# Designing a minibinder against an Aeromonas DUF3846 protein

The target is a DUF3846 domain-containing protein from Aeromonas, or possibly one domain of it: MVSNSNKYLKFTVQDGVLNQTVEAFTKGELLEQMQAAVEGRIEVARYLEAKGEPWAAVIVNEEGLMDGSVRWYVPRDSWLYQHWPEHMSYNKVPVAFGTVIIVGDNGRDFTGLSDEQLRVLCR

The starting binder is a helical protein of 76 residues: QTREEILERFASQARRLRDRQAPSLAPEDQELFAAFLEEQREELARAPRPSSELVYEGLYRGLMFAMALREARARQ

Modelled complex:
Amino acid sequence: MVSNSNKYLKFTVQDGVLNQTVEAFTKGELLEQMQAAVEGRIEVARYLEAKGEPWAAVIVNEEGLMDGSVRWYVPRDSWLYQHWPEHMSYNKVPVAFGTVIIVGDNGRDFTGLSDEQLRVLCR
Amino acid sequence: QTREEILERFASQARRLRDRQAPSLAPEDQELFAAFLEEQREELARAPRPSSELVYEGLYRGLMFAMALREARARQ
Repeated sequence: MVSNSNKYLKFTVQDGVLNQTVEAFTKGELLEQMQAAVEGRIEVARYLEAKGEPWAAVIVNEEGLMDGSVRWYVPRDSWLYQHWPEHMSYNKVPVAFGTVIIVGDNGRDFTGLSDEQLRVLCR
Repeated sequence: QTREEILERFASQARRLRDRQAPSLAPEDQELFAAFLEEQREELARAPRPSSELVYEGLYRGLMFAMALREARARQ
């Protein structure tokens, strides 16, 4: 995986519509940009692995469960649906609260998503 | 973060979750909800390596439990 990317995925809901966008961050400002995007302090909801190795992380607002954040269903036909944390479901349907960010993870640091990661995660 | 800090963070956030959710629950369900959150705290306390990820997971389960209680009442 090439780790020079400055891209991440962002999921938001506006007026009942789920928006999935690819965003860019400025090198050295990823944490600040993630916090701005979730509108608060971040938390890792789940680390994602590929072939037993660190691959990506699902980032949320650490207080998103308490602040009235909008509930949304992870798209049924997505890679993310199949790999959503088992305990983060309602009636066996993956549910997220508020803005969700996906970034790369190399086991030490959060990174941008490579083109290959984006192709997989955006399915 | 120490084990104590993780558990204190859970307790604080669980209290906030409880305060936000409880007024919309039936009185008897409020006790079930409180007991459920305490069960999540106990599971976290027993974890070999408690973490912020586990705190979020426990709170998430609590919120789902509250939602399930409300849905069960709505079906009655």

The site combines target strand residues (E43 to Y47, V60, N61, R71, V95, F97) with loop residues (R41, E62, E63, L65 to G68, H87 to Y90). The binder's first helix lies near target E62, E63 and M66, and its third runs from around R46 to Y90.

All structures and binding changes here are computed by a model, and none has been measured. Each variant is compared with the parent sequence, the best design up to that point. Mutations are always in the binder.

## 1. E57L

Q: Binder E57, in helix 3, only grazes target H87. Weaker or stronger: the binder with E57L?

A: Neither, by prediction. Leucine rests against H87, while binder R61 loses its hydrogen bond to that histidine and R20 leaves target D67. The gain and losses may cancel. The parent sequence stays.

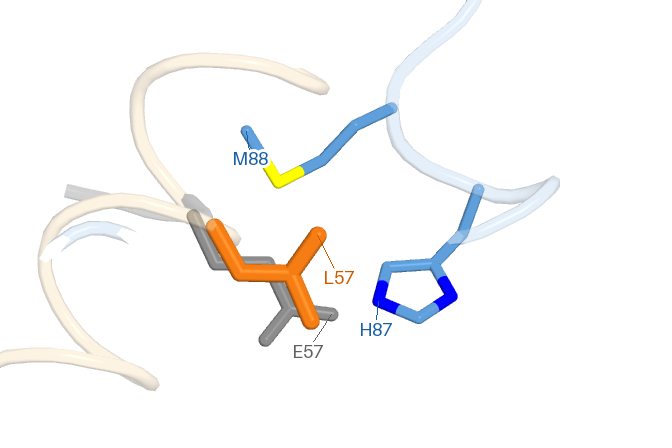
E57L near target H87 and M88, with the old side chain in gray, the new one in orange and target residues in blue. These views use one predicted model apiece and draw its polar contacts as dashes; the text follows the consensus of the predictions, so the two can differ.

## 2. E53A

Q: Binder E53, early in helix 3, lies against target R46. Is the E53A variant worse at binding than the parent sequence?

A: No, it is predicted to be about equivalent. Alanine touches target V44 instead, and binder E57 gains a hydrogen bond to H87. The glutamate's contact with R46 seems dispensable, but the mutation is not kept.

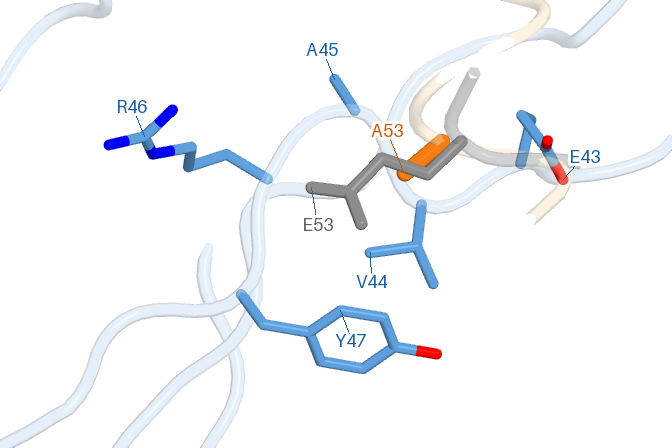
E53A beside target residues E43 to Y47.

## 3. Y56N

Q: Binder Y56, in helix 3, nestles among target E43, A45, V60, L65 and M88. With Y56N, would the complex be more or less stable?

A: Much less stable, the model predicts, and it finds no reliable placement for the binder. A small polar amide probably cannot cover the largely nonpolar patch that the ring occupies. Tyrosine stays.

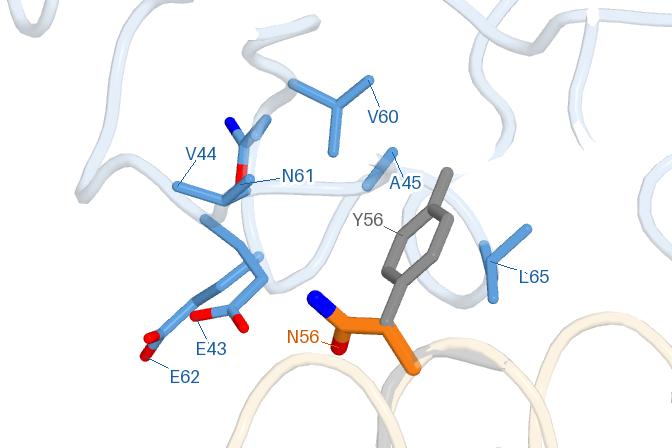
Y56N laid onto the parent's pose, near target E43, A45, V60 and L65.

## 4. A68W

Q: Binder A68, late in helix 3, just brushes target Y90. Is A68W something I'd regret ordering?

A: Not really; predicted binding is about unchanged. Tryptophan also makes only glancing contact with Y90, and binder R61 stops resting on H87. The added bulk apparently finds nothing to fill, and alanine is retained.

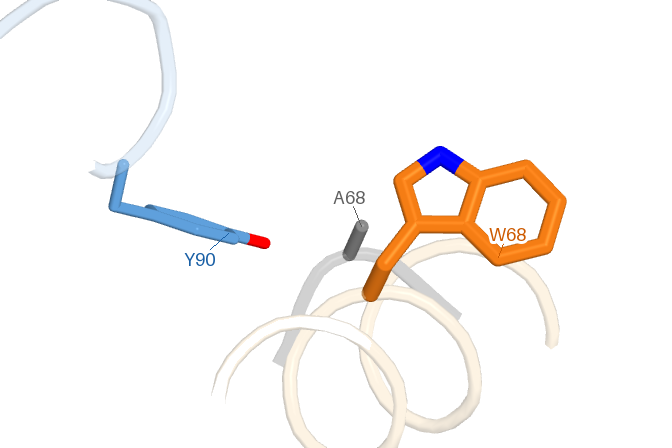
A68W beside target Y90.

## 5. Y56R

Q: Y56R replaces the binder ring that covers target A45, V60 and L65 and borders E43 and M88. Would it make the binder better?

A: Probably not; predicted binding is far worse, and the docking becomes uncertain. Arginine is long and could in principle pair with E43, but a flexible, charged chain is likely a poor substitute for a ring on this surface. It is rejected.

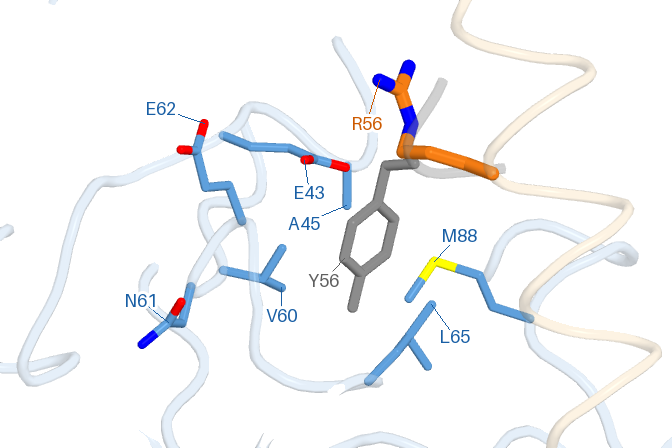
Y56R among target E43, A45, V60, E62, L65 and M88.

## 6. M64F

Q: Binder M64, in helix 3, leans on target Y90 and F97. Weaker or stronger: the binder with M64F?

A: Weaker, in the prediction. Phenylalanine reaches target M88, S89, Y90 and V95 but gives up F97. Its binder neighbors suffer too: Y56 loses M88, Y60 loses its hydrogen bond to the M88 backbone, and M67 leaves R71. The rigid ring may disturb a fit that flexible methionine allows, so M64 stays.

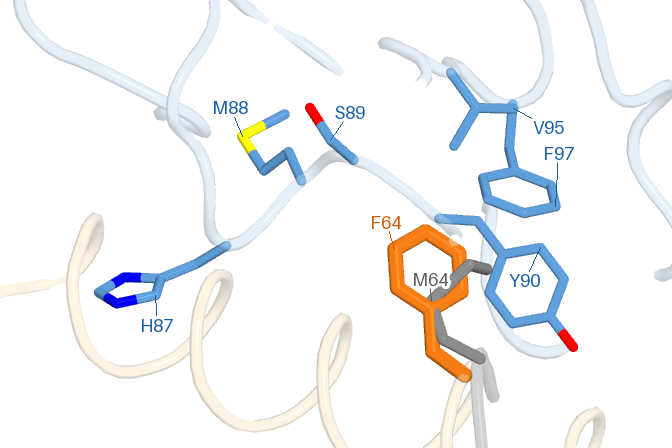
M64F near target M88, S89, Y90, V95 and F97.

## 7. E57G

Q: E57G removes the binder side chain that skims target H87. Is this variant worse at binding than the parent sequence?

A: No, the model rates it about the same. Glycine makes no lasting contact with the target, and binder R20 comes away from D67. Together with E57L, this suggests that the glutamate contributes little in the starting design. The parent sequence is unchanged.

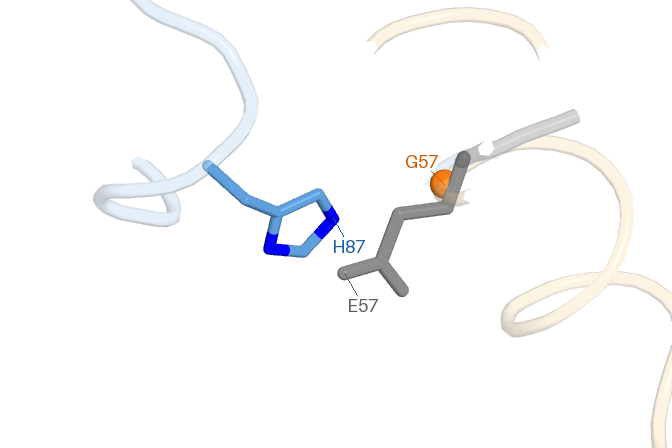
E57G beside target H87.

## 8. Q13F

Q: Binder Q13, in helix 1, sits against target M66. If Q13F went into the binder, would the complex be more or less stable?

A: More stable, as modelled. Phenylalanine keeps M66 and also spreads over target E62 and E63. Methionine is a good partner for an aromatic ring, and the glutamates' carbon stems offer further nonpolar surface, which probably explains the gain. It comes despite binder R61 losing its hold on H87. Q13F joins the parent sequence.

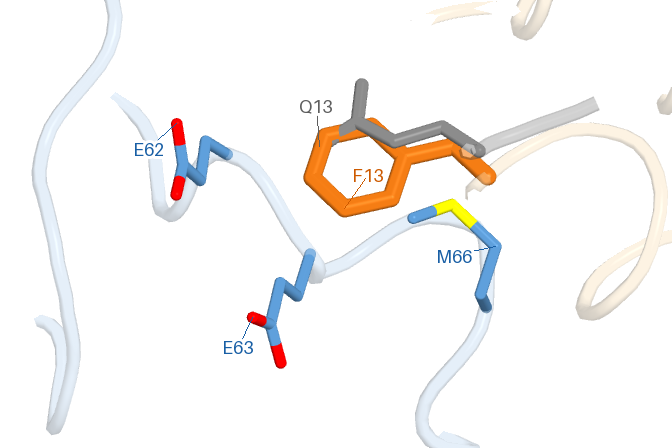
Q13F against target E62, E63 and M66.

## 9. M67D

Q: Binder M67, in helix 3, lies along target R71 and Y90, and its backbone hydrogen-bonds to Y90. Would I regret ordering M67D?

A: Probably; predicted binding gets worse. Aspartate forms a salt bridge with R71 and still touches and hydrogen-bonds to Y90. Elsewhere, binder E53 and Y56 meet H87, and Y56 bonds to the E62 backbone but loses V60. Binder L17 leaves M66, and S52 loses its hydrogen bond to E43. The salt bridge seems not to repay this rearrangement and the loss of methionine's nonpolar surface. M67 remains.

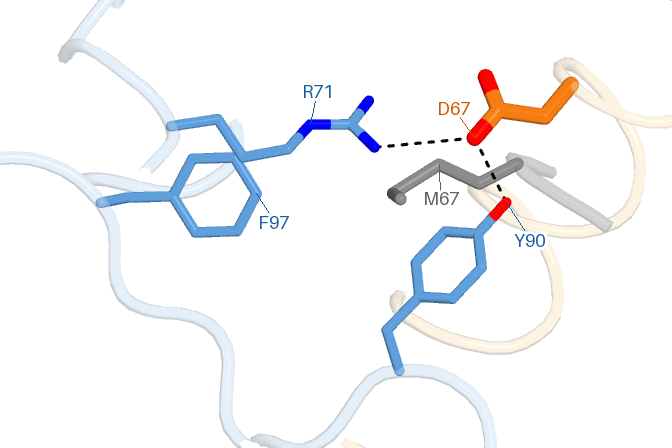
M67D near target R71, Y90 and F97.

## 10. Y56T

Q: Y56T puts a short, branched side chain where the binder's tyrosine meets the target patch around A45, V60 and L65. Would it make the binder better?

A: Probably not; it looks far worse in the prediction, with no trustworthy binding position. Threonine has a hydroxyl but lacks the reach of tyrosine. Asparagine, arginine and threonine all lack the broad aromatic face, which is likely what this patch needs. Y56 stays.

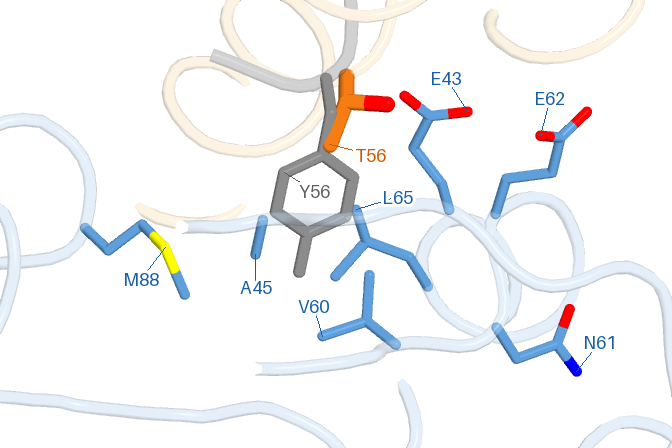
Y56T among target E43, A45, V60, L65 and M88.

## 11. R9N

Q: Binder R9, in helix 1, forms a salt bridge with target E62 while sitting near the like-charged R41. Weaker or stronger: the binder with R9N?

A: The model predicts weaker. Short, neutral asparagine keeps no persistent contact with the target. The attraction to E62 apparently outweighs any repulsion from R41, and arginine is retained.

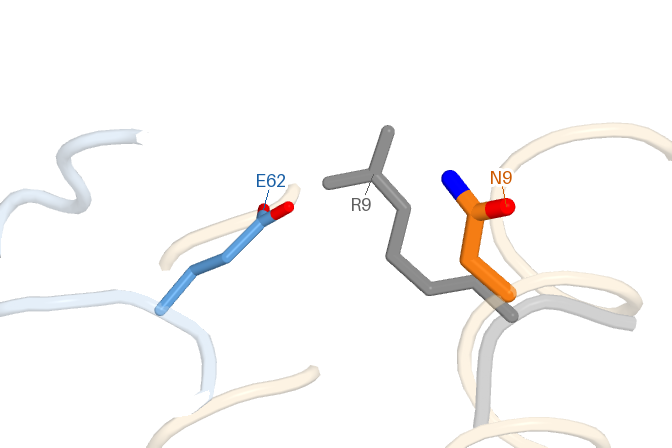
R9N near target E62.

## 12. L59Y

Q: Binder L59, in helix 3, makes only light contact with target L65 and M66. Is the L59Y variant worse at binding than the parent sequence?

A: Yes, it is predicted to be far worse, and the model cannot settle on a complex. Tyrosine may crowd the target loop or upset the packing of the binder's own helices, though no new contacts are available to tell which. Leucine stays.

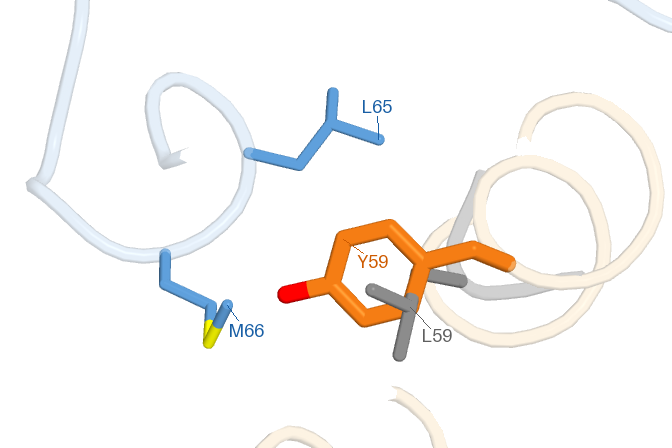
L59Y beside target L65 and M66.

## 13. E53L

Q: In the current parent sequence, binder E53 only skims the target strand from E43 to Y47. With E53L, would the complex be more or less stable?

A: Far less stable, by prediction. Leucine presses against target V44 and Y47, and binder A22 gains contact with M66. These additions do not explain the drop. Since alanine was tolerated, albeit in an earlier parent, nonpolar bulk may be the problem. The mutation is discarded.

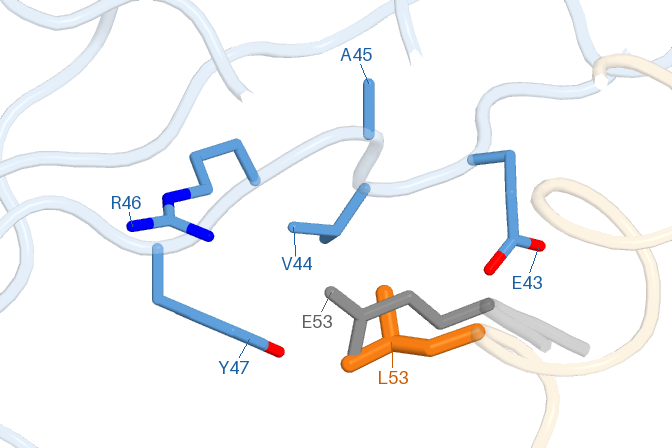
E53L along target residues E43 to Y47.

## 14. E53F

Q: E53F puts a ring in place of the same binder glutamate, which lightly touches target E43 to Y47. Is it something I'd regret ordering?

A: Probably; predicted binding falls sharply. Phenylalanine lies against V44 and Y47, and its backbone hydrogen-bonds to target E43, while binder F13 loses E62. Like leucine, it may nudge the binder out of its preferred position by pushing against the strand. E53 is kept.

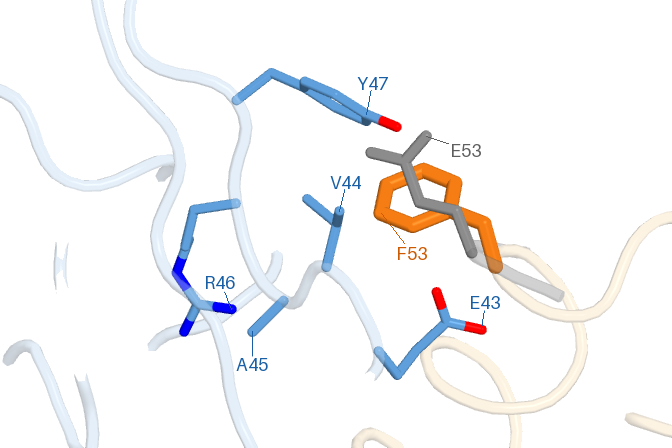
E53F along target residues E43 to Y47.

## 15. E71D

Q: Binder E71, near the end of helix 3, rests on target Y90 and hydrogen-bonds to it. Would E71D make the binder better?

A: Probably, yes; predicted binding improves. Aspartate keeps the hydrogen bond, although it no longer lies against Y90 in this model. A shorter side chain may give up less freedom in forming that bond, but the contacts show no clear cause. The parent sequence becomes Q13F+E71D.

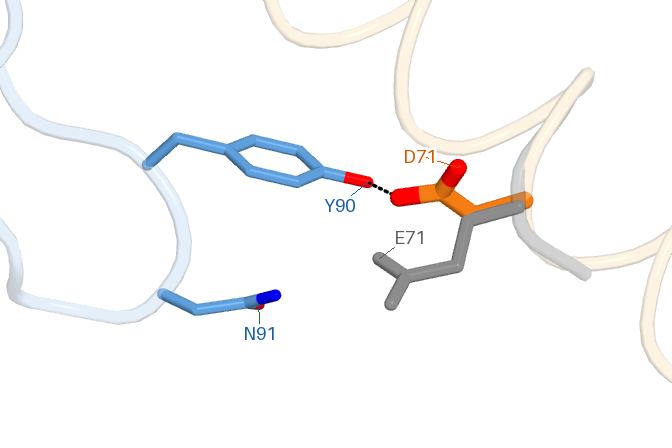
E71D near target Y90 and N91.

## 16. E57D

Q: Binder E57 now lies against target H87 and hydrogen-bonds to it. Weaker or stronger: the binder with E57D?

A: Much weaker, the model predicts, with no dependable docking. Aspartate may be too short for H87, and it favors helices less than glutamate. Neither explanation is sufficient, because glycine has both drawbacks and was tolerated in the starting design. The changed parent or a misplaced charge could matter, but the cause is unresolved. E57 stays.

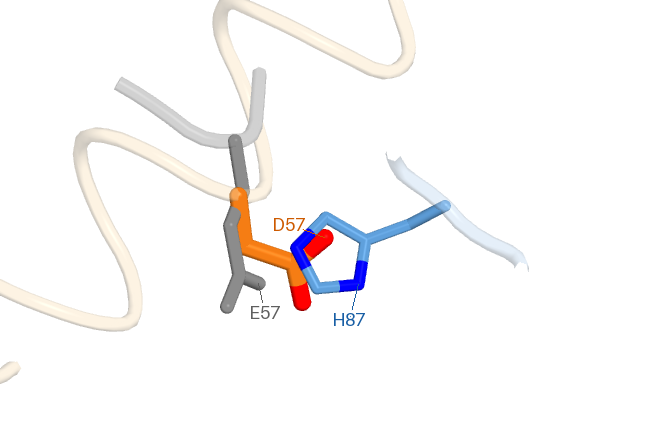
E57D beside target H87.

## 17. Y60W

Q: Binder Y60, in helix 3, sits among target L65, M88 and F97 and hydrogen-bonds to the backbone of M88, S89 and V95. Is the Y60W variant worse at binding than the parent sequence?

A: Yes, far worse in the prediction. Tryptophan touches L65, M88, V95 and F97 and bonds to the H87 backbone instead, while binder E57 loses its hydrogen bond to H87. The larger double ring may fit this pocket poorly. It is not carried forward.

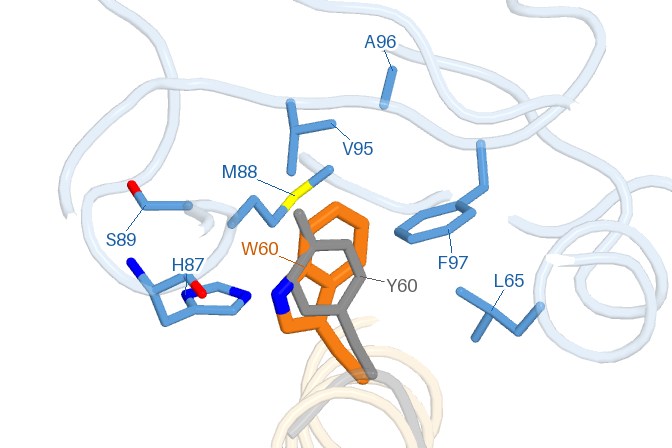
Y60W among target L65, H87, M88, V95 and F97.

## 18. Y60F

Q: Y60F keeps the binder's ring among target L65, M88 and F97 but removes the hydroxyl that bonds to the target backbone. Would the complex be more or less stable?

A: More stable, as predicted. Phenylalanine contacts L65, M88, V95 and F97 without those hydrogen bonds. Binder R20 gains target G68, while Y56 loses M88 and E57 loses its hydrogen bond to H87. Burying the hydroxyl may cost more than its bonds return. The result also suggests that tryptophan's problem is size or shape, since both variants give up the tyrosine's bonds. Y60F is kept.

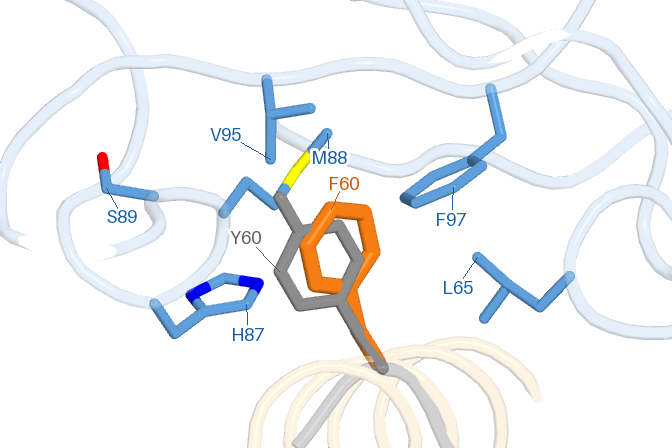
Y60F among target L65, M88, S89, V95 and F97.

## The final design

The best design is Q13F+Y60F+E71D, predicted to bind far better than the start and modelled with a confident interface: QTREEILERFASFARRLRDRQAPSLAPEDQELFAAFLEEQREELARAPRPSSELVYEGLFRGLMFAMALRDARARQ

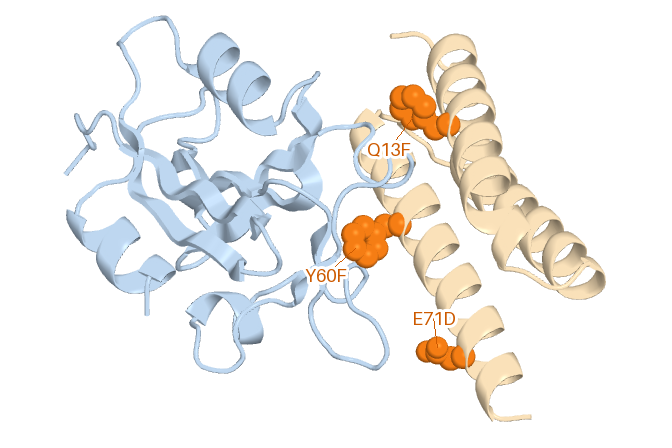
The final complex, with the target in pale blue, the binder in pale orange and the side chains of Q13F+Y60F+E71D as orange spheres.

## What this target wants from a binder

The predictions favor a nonpolar core on helix 3. Position 56 does best with tyrosine over target E43, A45, V60 and L65, although no other aromatic residue is tested there. Position 60 prefers phenylalanine among L65, M88, V95 and F97. Methionines suit position 64, against Y90 and F97, and position 67, against R71 and Y90. At the end of the helix, a short aspartate at 71 is favored for hydrogen bonding to Y90.

On helix 1, the predictions favor phenylalanine at 13 over target E62, E63 and M66, and arginine at 9 to pair with E62. Binder R16, L17 and L63 also contact the target but are untested.

The changes to avoid, by prediction, are small polar or charged replacements at 56, large nonpolar residues at 53, tyrosine at 59, tryptophan at 60, phenylalanine at 64, asparagine at 9, and aspartate at 57 or 67. Extra bulk at 68 brings no predicted gain. Across these variants, how well a side chain fits appears to matter more than whether it adds a contact or a salt bridge.